# Reading a minibinder interface, swap by swap

Our target is the Tetracyclin repressor-like C-terminal group 31 domain-containing protein from Serinibacter arcticus.

Target sequence: MPRPPSDRPARIADASLEIIATSGLHALTHRTIDARLGFPAGTTSYYARTRAELVNRALTALIERFDEATLDFPIDEITTDEQAVTAVTTVTAVLTSQVTDQIARYVLLIDLRDDPELHPLINATSRVQQRVTTLVADLLEQVGIPDPKVHALGLTALIDGLVLAKLAGGSPVSIEDAIRVYWAGLPRS

Starting minibinder: RRVERFLNGGDDLLEYVTEELEKVARRRKSSSNRARIPALLSKLPRLVIDFSKVADRKRRRDDDDDDDEDLEEELEELFEKILDILEELLALA

Predicted complex (target, then binder):
């Protein structure tokens, strides 16, 4: 049996993120998606009538993937500095392995920076980023780091910088070493 | 077996997992972002944390504790799950 038509939105979203990651946001059009997926001309237009709707659909898919990644994080089971460093290092390594999604995220962050409707969906004020920052703050509080909200902002910025350096910059930086040096500088209660 | 590298000290599981994930990233295939890849990746943090916690318990227990064999079996099971995920990621990448 051929796959039911209901999987087309997911395939369009996947193709959109791939086009953004490989060719940039300017390359994302109804035509490039239809060609990429082998769809008859006009197929993608049924699901997203405008370019703004295409971009919104790609953003939404990206946000949902990142939301799912945080759903089952075992924060209550992390009670020592070594466990926390292990967790943060592993998550950072996982993020660097999501090559298409992370490159697409950086392209969207930069290209949409002046878009008052779409940029808030992925920037520092977004629900997803605030959920991530809250999770990191809760982790820091769990292991006894004072001022956890302040330090969560710094740690989240370090993680994002490491992902960018590895994926876009080709940096040989050790994720674990960078996080350990940062962690050693955190205040203790 | 590969798990023995991590049971008796010497090699760091975190370093091993990080290096394998870098191999996944370097293989940047046009289809590397299949639906299975995100689901597989999402399982790794919990497994690595669980391995580290059991390894800490084994390392911190003195030699008189009778349940060291149970801890080693648990470490082997966790490592096999981690390895299965890494191998599938590399095959899909």
């Amino acid at each position: 049996m051929p796959r039911p038509p209901s999987d087309r939105p997911a395939r369009i979203a996947d193709a959109s993120l791939e086009i953004i990651a490989t060719s940039g946001l300017h390359a994302l059009t109804h035509r490039t998606i239809d060609a990429r997926l082998g769809f008859p001309a006009g197929t993608t237009s049924y699901y997203a009538r405008t370019r703004a709707e295409l971009v919104n659909r790609a953003l939404t898919a990206l946000i949902e993937r990142f939301d799912e990644a945080t759903l089952d994080f075992p924060i209550d089971e992390i009670t020592t500095d070594e466990q926390a460093v292990t967790a943060v290092t592993t998550v950072t390594a996982v993020l660097t392995s999501q090559v298409t999604d992370q490159i697409a995220r950086y392209v969207l962050l930069i290209d949409l920076r002046d878009d008052p409707e779409l940029h808030p969906l992925i920037n520092a004020t977004s629900r997803v980023q605030q959920r991530v920052t809250t999770l990191v703050a809760d982790l820091l509080e769990q292991v006894g780091i004072p001022d956890p909200k302040v330090h969560a902002l710094g740690l989240t910025a370090l993680i994002d910088g490491l992902v960018l350096a590895k994926l876009a910059g080709g940096s040989p930086v050790s994720i674990e070493d960078a996080i350990r040096v940062y962690w050693a500088g955190l205040p203790r209660s | 077996r590969r798990v023995e590298r991590f049971l008796n000290g010497g090699d760091d599981l975190l370093e091993y997992v990080t290096e394998e994930l870098e191999k996944v990233a370097r293989r940047r295939k046009s289809s590397s972002n299949r639906a299975r890849i995100p689901a597989l990746l999402s399982k790794l943090p919990r497994l690595v944390i669980d391995f580290s916690k059991v390894a800490d318990r084994k390392r911190r227990r003195d030699d008189d504790d009778d349940d060291d064999e149970d801890l080693e079996e648990e470490l082997e099971e966790l490592f096999e799950k981690i390895l299965d995920i890494l191998e599938e990621l590399l095959a899909l990448a």

Every structure and effect we discuss comes from a computer prediction of the interface, and none is measured.

## The faces of binder helices 2 and 3

Trial 1 pairs A25S in helix 2 with L44F in helix 3. As a result, predicted affinity falls, and we keep the starting design as our template. Serine, like alanine, only grazes the target's T96, S97 and V99, while phenylalanine rests on target V94 just as leucine does. Binder R28 loses its hold on target V99, but new contacts form elsewhere, so the contacts offer no clear culprit.

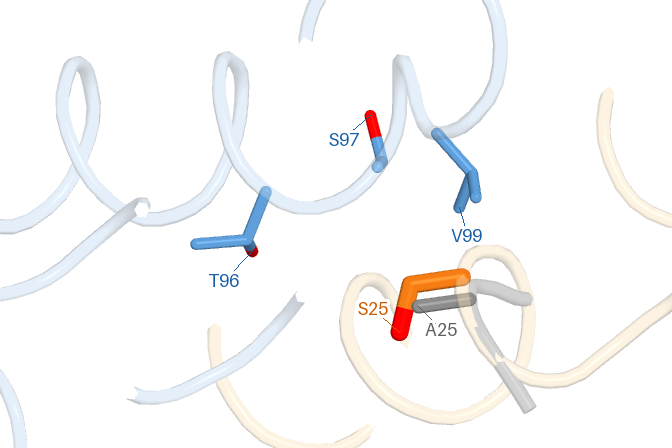
A25S beside target T96, S97 and V99, with the old side chain gray, the new one orange and the target's residues blue. These views use one predicted model apiece and draw its polar contacts as dashes; the discussion ignores those that don't recur across predictions.

Trial 2 combines A25G with I49F, in helix 3. Note that this improves predicted affinity, so both swaps enter the template. Glycine still skims the same three target residues. Where I49 lies against target I78 and A87, the broader ring reaches P74, E77, I78 and Q83. Binder V24 also settles onto target S97, perhaps because the glycine next door leaves room. Either swap could be responsible.

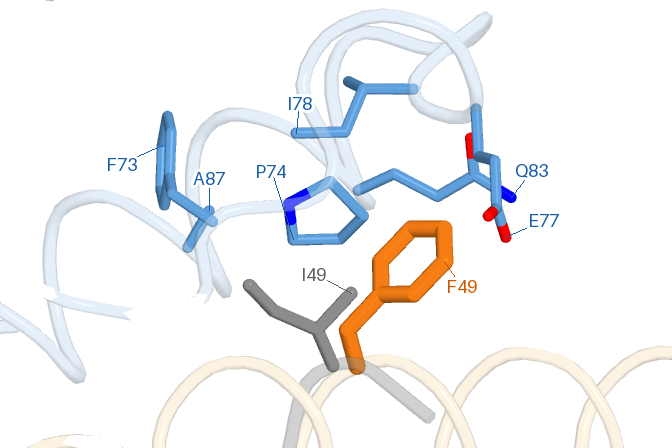
I49F with target P74, E77, I78, Q83 and A87.

Trial 3 brings L14V in helix 2 and R46N in helix 3. If you make these swaps, predicted binding goes down, so the template stands. Leucine spans target T86, T89, T90 and E176; the shorter valine keeps only the first two. Arginine lies against target P74 and forms a salt bridge with E77, whereas asparagine hydrogen-bonds to the backbone of target D72 and touches F73. With both sites changed, we cannot yet divide the blame.

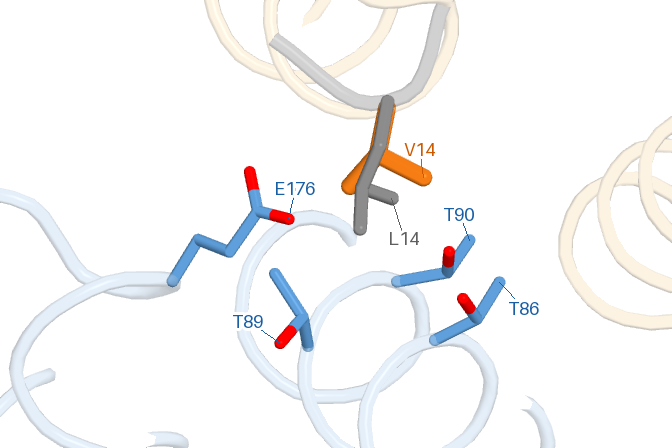
L14V with target T86, T89, T90 and E176.

For trial 4, take D12S, in a loop, with L14A. The predicted verdict is neutral, and neither is kept. Serine turns a like-charge encounter with target E176 into a hydrogen bond, while alanine retains only target T89. A gain might be cancelling a loss, or leucine's extra reach may matter little.

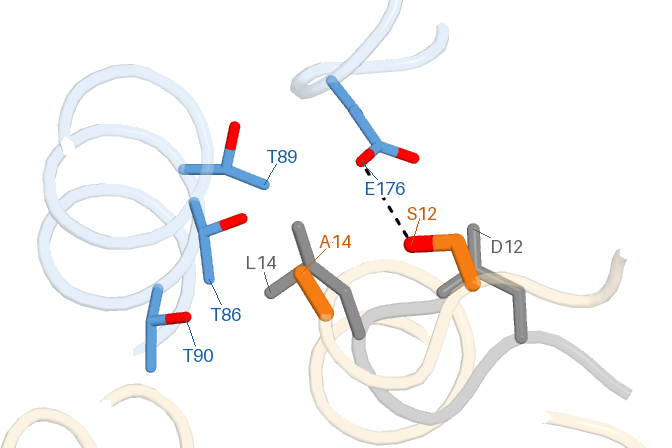
L14A and D12S with target T86, T89, T90 and E176.

Trial 5 is L21F, in helix 2. Here the swap lowers predicted binding sharply, and we discard it. Leucine nestles against A93, V94 and S97 on a target helix. With phenylalanine, the binder has no reliable placement, so we have no new contacts to read. A rigid ring is plausibly too bulky for this spot.

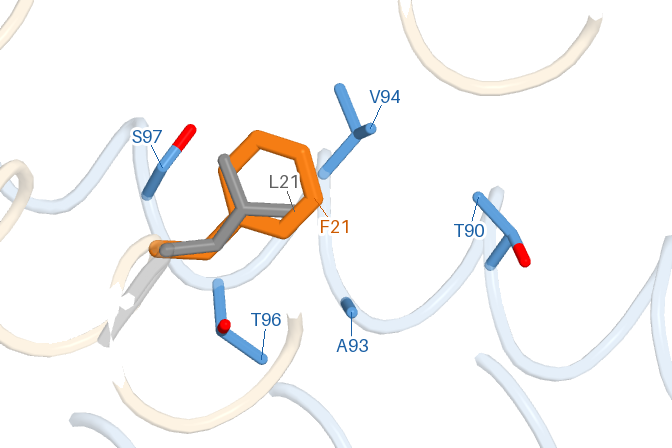
L21F with target A93, V94 and S97.

Trial 6 is S42A with F49I, both in helix 3, and the predicted call is no difference. The template stays. S42 has a backbone-to-backbone hydrogen bond with target D72; alanine merely brushes target E68. Isoleucine returns to target I78 and A87, and binder K53 regains a hydrogen bond to the backbone of target E77. So the ring looks dispensable, which cautions us against crediting it for trial 2.

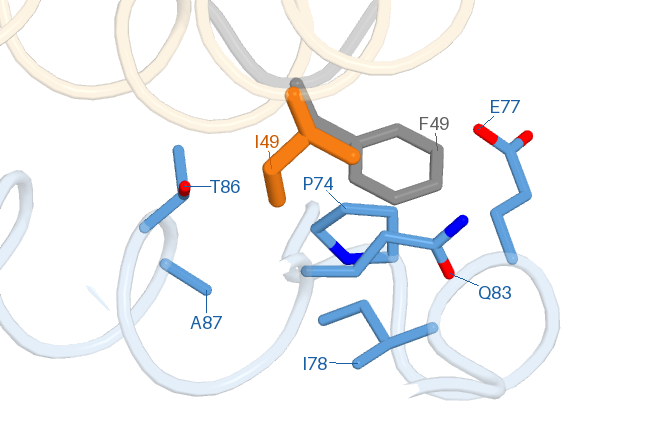
F49I with target P74, E77, I78, Q83 and A87.

## The connecting loop and the flanking helices

Trial 7 is R34D, in the loop between binder helices 2 and 3. As a result of this swap, predicted affinity rises, and D34 joins the template. Arginine touches target D14, but also brings its positive charge close to target R65. Aspartate makes no lasting contact with the target at all. The likely benefit is relief from repulsion, so a residue can apparently help by getting out of the way.

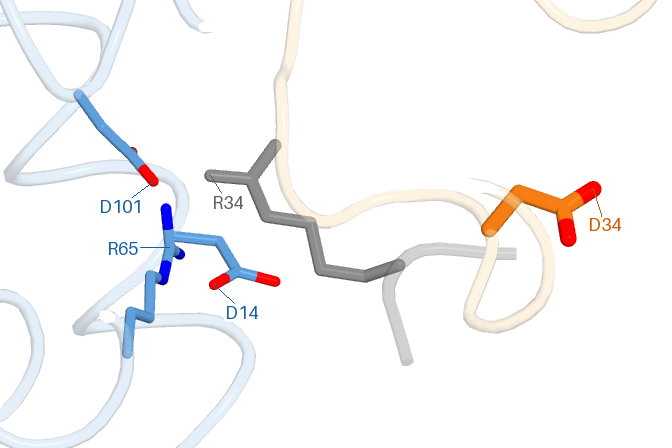
R34D with target D14, R65 and D101.

Trial 8 is S52T, in helix 3. Note that it leaves predicted affinity about where it is, so we keep serine. Both side chains only skim target T86, and the extra methyl group seems to find nothing useful to do.

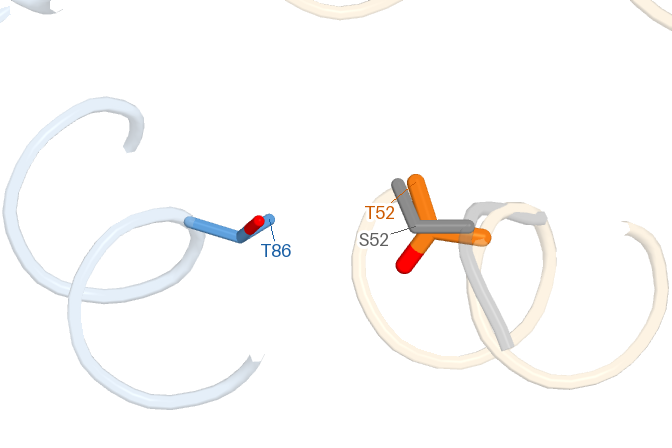
S52T beside target T86.

Trial 9 changes two neighbours in helix 2, L21M and E22D. If you make both, predicted binding drops, and the template stays. Flexible methionine keeps leucine's contacts with target A93, V94 and S97. Aspartate, one carbon shorter than glutamate, loses the salt bridge to target K166. That makes E22D the likelier cause, though the pair cannot prove it.

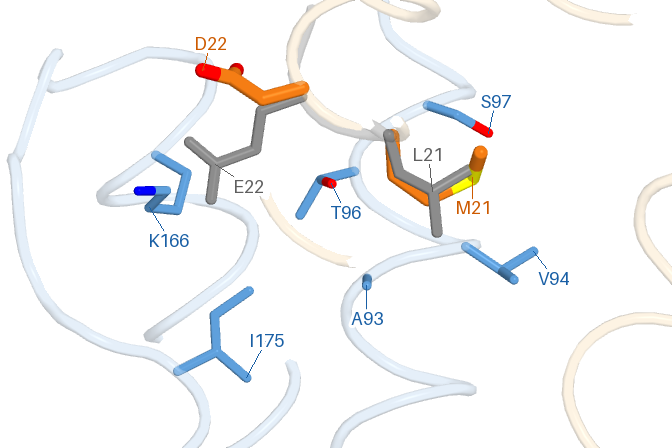
L21M and E22D with target A93, V94, S97 and K166.

Trial 10 puts I37F and F49V into helix 3. Our predicted verdict is neutral, so neither goes forward. I37 has no persistent target contact, and phenylalanine there just reaches target S97. At binder position 49, valine trades target E77, I78 and Q83 for T86 and A87. Binder K53 again bonds to the backbone of target E77, which may compensate for the missing ring.

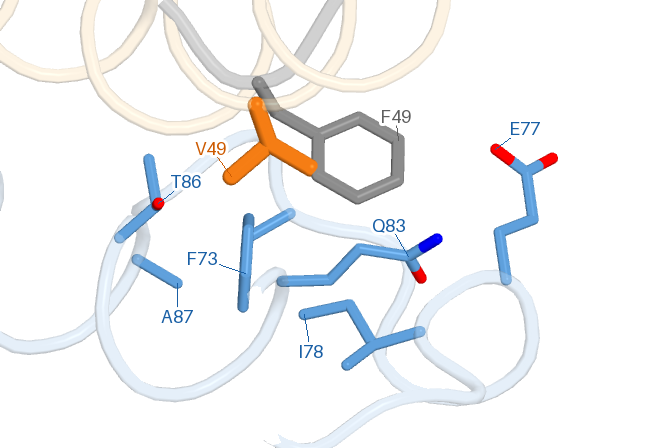
F49V with target E77, I78, Q83, T86 and A87.

## Nonpolar patches and salt bridges

Trial 11 is T18V, in helix 2. Here the swap keeps predicted binding steady, and threonine stays. The two side chains have nearly the same shape, and both sit on target A93. Shape appears to matter more at this spot than the hydroxyl group does.

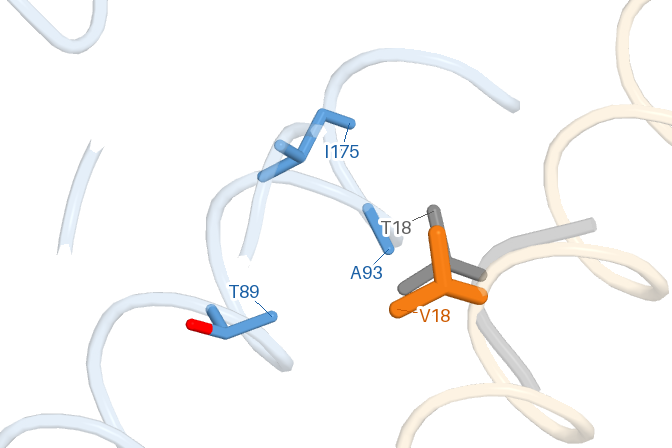
T18V with target T89, A93 and I175.

Trial 12 is R46I, in helix 3, and the predicted call is worse, so we keep arginine. Isoleucine leans on target D72, but cannot replace the salt bridge to target E77. Extra contacts from binder P45 to target F73 and V94 do not make up the difference. Think back to R46N: both replacements lose the bridge, and both designs fall behind. This time the swap is alone, so the case for the charge pair is stronger.

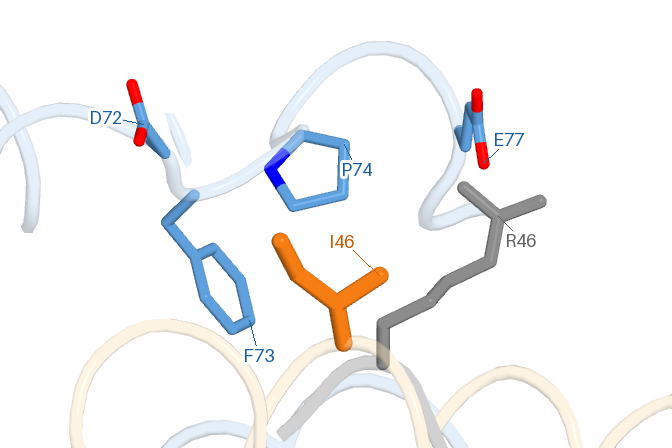
R46I with target D72, F73, P74 and E77.

Trial 13 combines L21M with F49V. As a result, predicted affinity neither rises nor falls appreciably, and the template holds. Methionine again covers target A93, V94 and S97. Valine gives up the ring's contacts for target A87, while binder K53 engages target Q83 and the E77 backbone. Methionine seems acceptable here, which points further toward E22D as the trouble in trial 9.

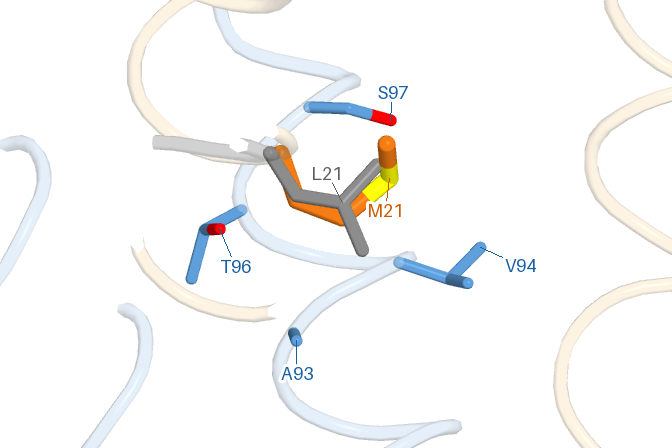
L21M with target A93, V94, T96 and S97.

Trial 14 pairs L14P with K53R, in helix 3. Note that predicted affinity is left much as it is, and we carry neither forward. Of leucine's four target partners, proline retains only T86. Arginine, like lysine, hardly reaches target Q83. With both alanine and proline tolerated in their pairs, binder position 14 looks forgiving, and the loss in trial 3 more probably comes from R46N.

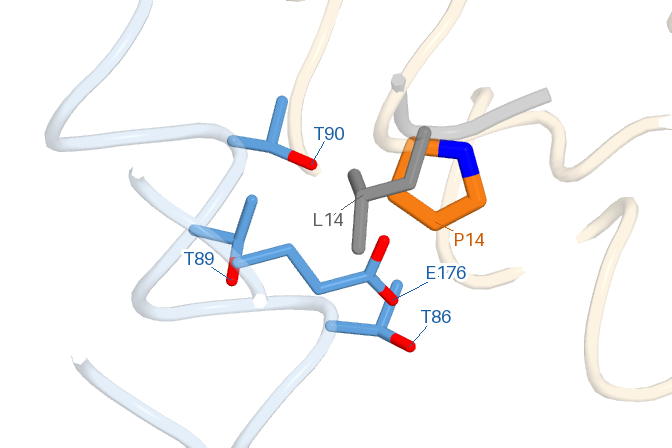
L14P with target T86, T89, T90 and E176.

Trial 15 joins L21M and K53R. If you make these two, predicted binding stays put, as does the template. Methionine holds target A93 and V94 but lets go of S97, and binder L44 picks up V94. Position 53 remains on the fringe of target Q83. Again, a flexible nonpolar chain seems to fit at binder position 21.

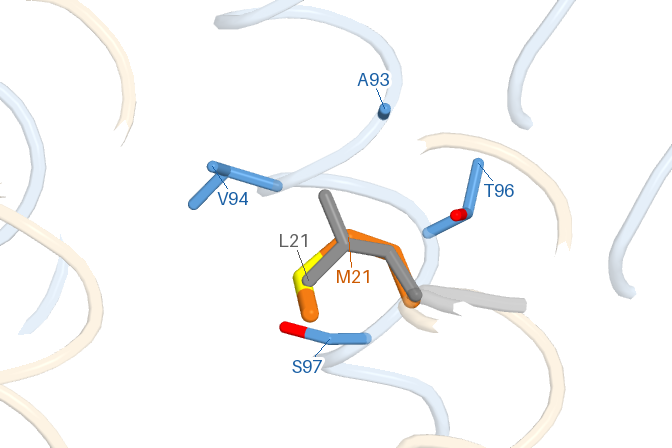
L21M with target A93, V94, T96 and S97.

## Polar contacts around the rim

Trial 16 takes E22D together with S31K, in the connecting loop. The predicted verdict is a loss, and both are dropped. Aspartate comes just within reach of target K166, without glutamate's salt bridge. Serine hydrogen-bonds to target R65 and D101, whereas lysine only brushes target E18 and T100. Either loss could matter, but both designs carrying E22D fare worse than the template.

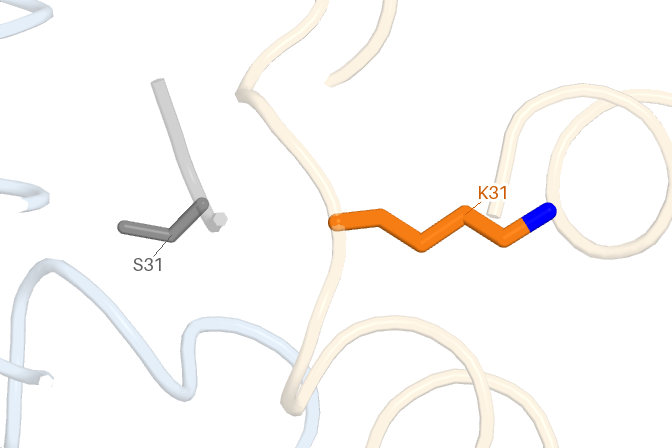
S31K, with the old binder laid onto the new pose and no target residue close enough to draw.

Trial 17 is E15Q, in helix 2. Here the swap holds predicted binding level, so we keep glutamate. Both side chains only graze target E176, and removing such a peripheral charge seems to accomplish little.

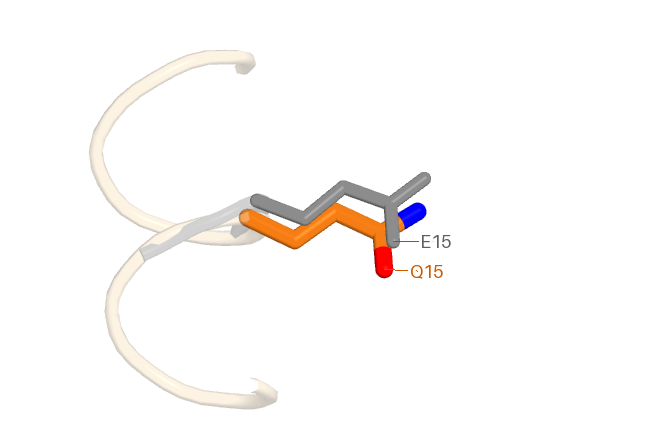
E15Q, with no target residue close enough to draw.

## What this target wants

The best design overall is the template from trial 7, carrying A25G, I49F and R34D. It is predicted to bind better than the start, with a confidently modelled interface.

Final sequence: RRVERFLNGGDDLLEYVTEELEKVGRRRKSSSNDARIPALLSKLPRLVFDFSKVADRKRRRDDDDDDDEDLEEELEELFEKILDILEELLALA

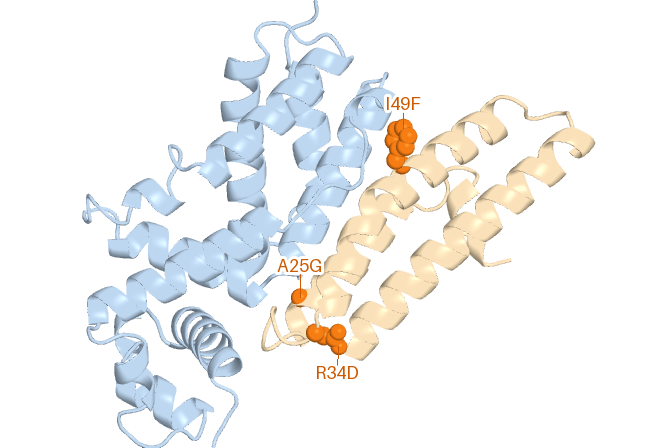
The whole final complex, with the target pale blue, the binder pale orange and side chains that differ from the start as orange spheres.

So what do the predictions favor? At the centre, they favor a nonpolar surface against the target helix bearing T90, V91, A93 and V94. Binder L21 is the sensitive spot, suited to leucine or methionine, with threonine or valine beside it at position 18. Binder L41, P45 and V48 complete this surface, although no trial changes them.

Around that centre, they favor long charged side chains: binder R46 for target E77 and, on less direct evidence, binder E22 for target K166. In the loop, they favor aspartate over arginine at binder position 34, and serine at 31 is worth keeping for its hydrogen bonds to target R65 and D101.

Binder G25 and F49 help as a pair, but smaller nonpolar residues at 49 do about as well in the combinations tried. Binder positions 14, 15, 52 and 53 look permissive. What the predictions warn against is an aromatic ring at binder position 21, shortening or neutralizing the salt-bridge partners, and placing a positive charge beside target R65.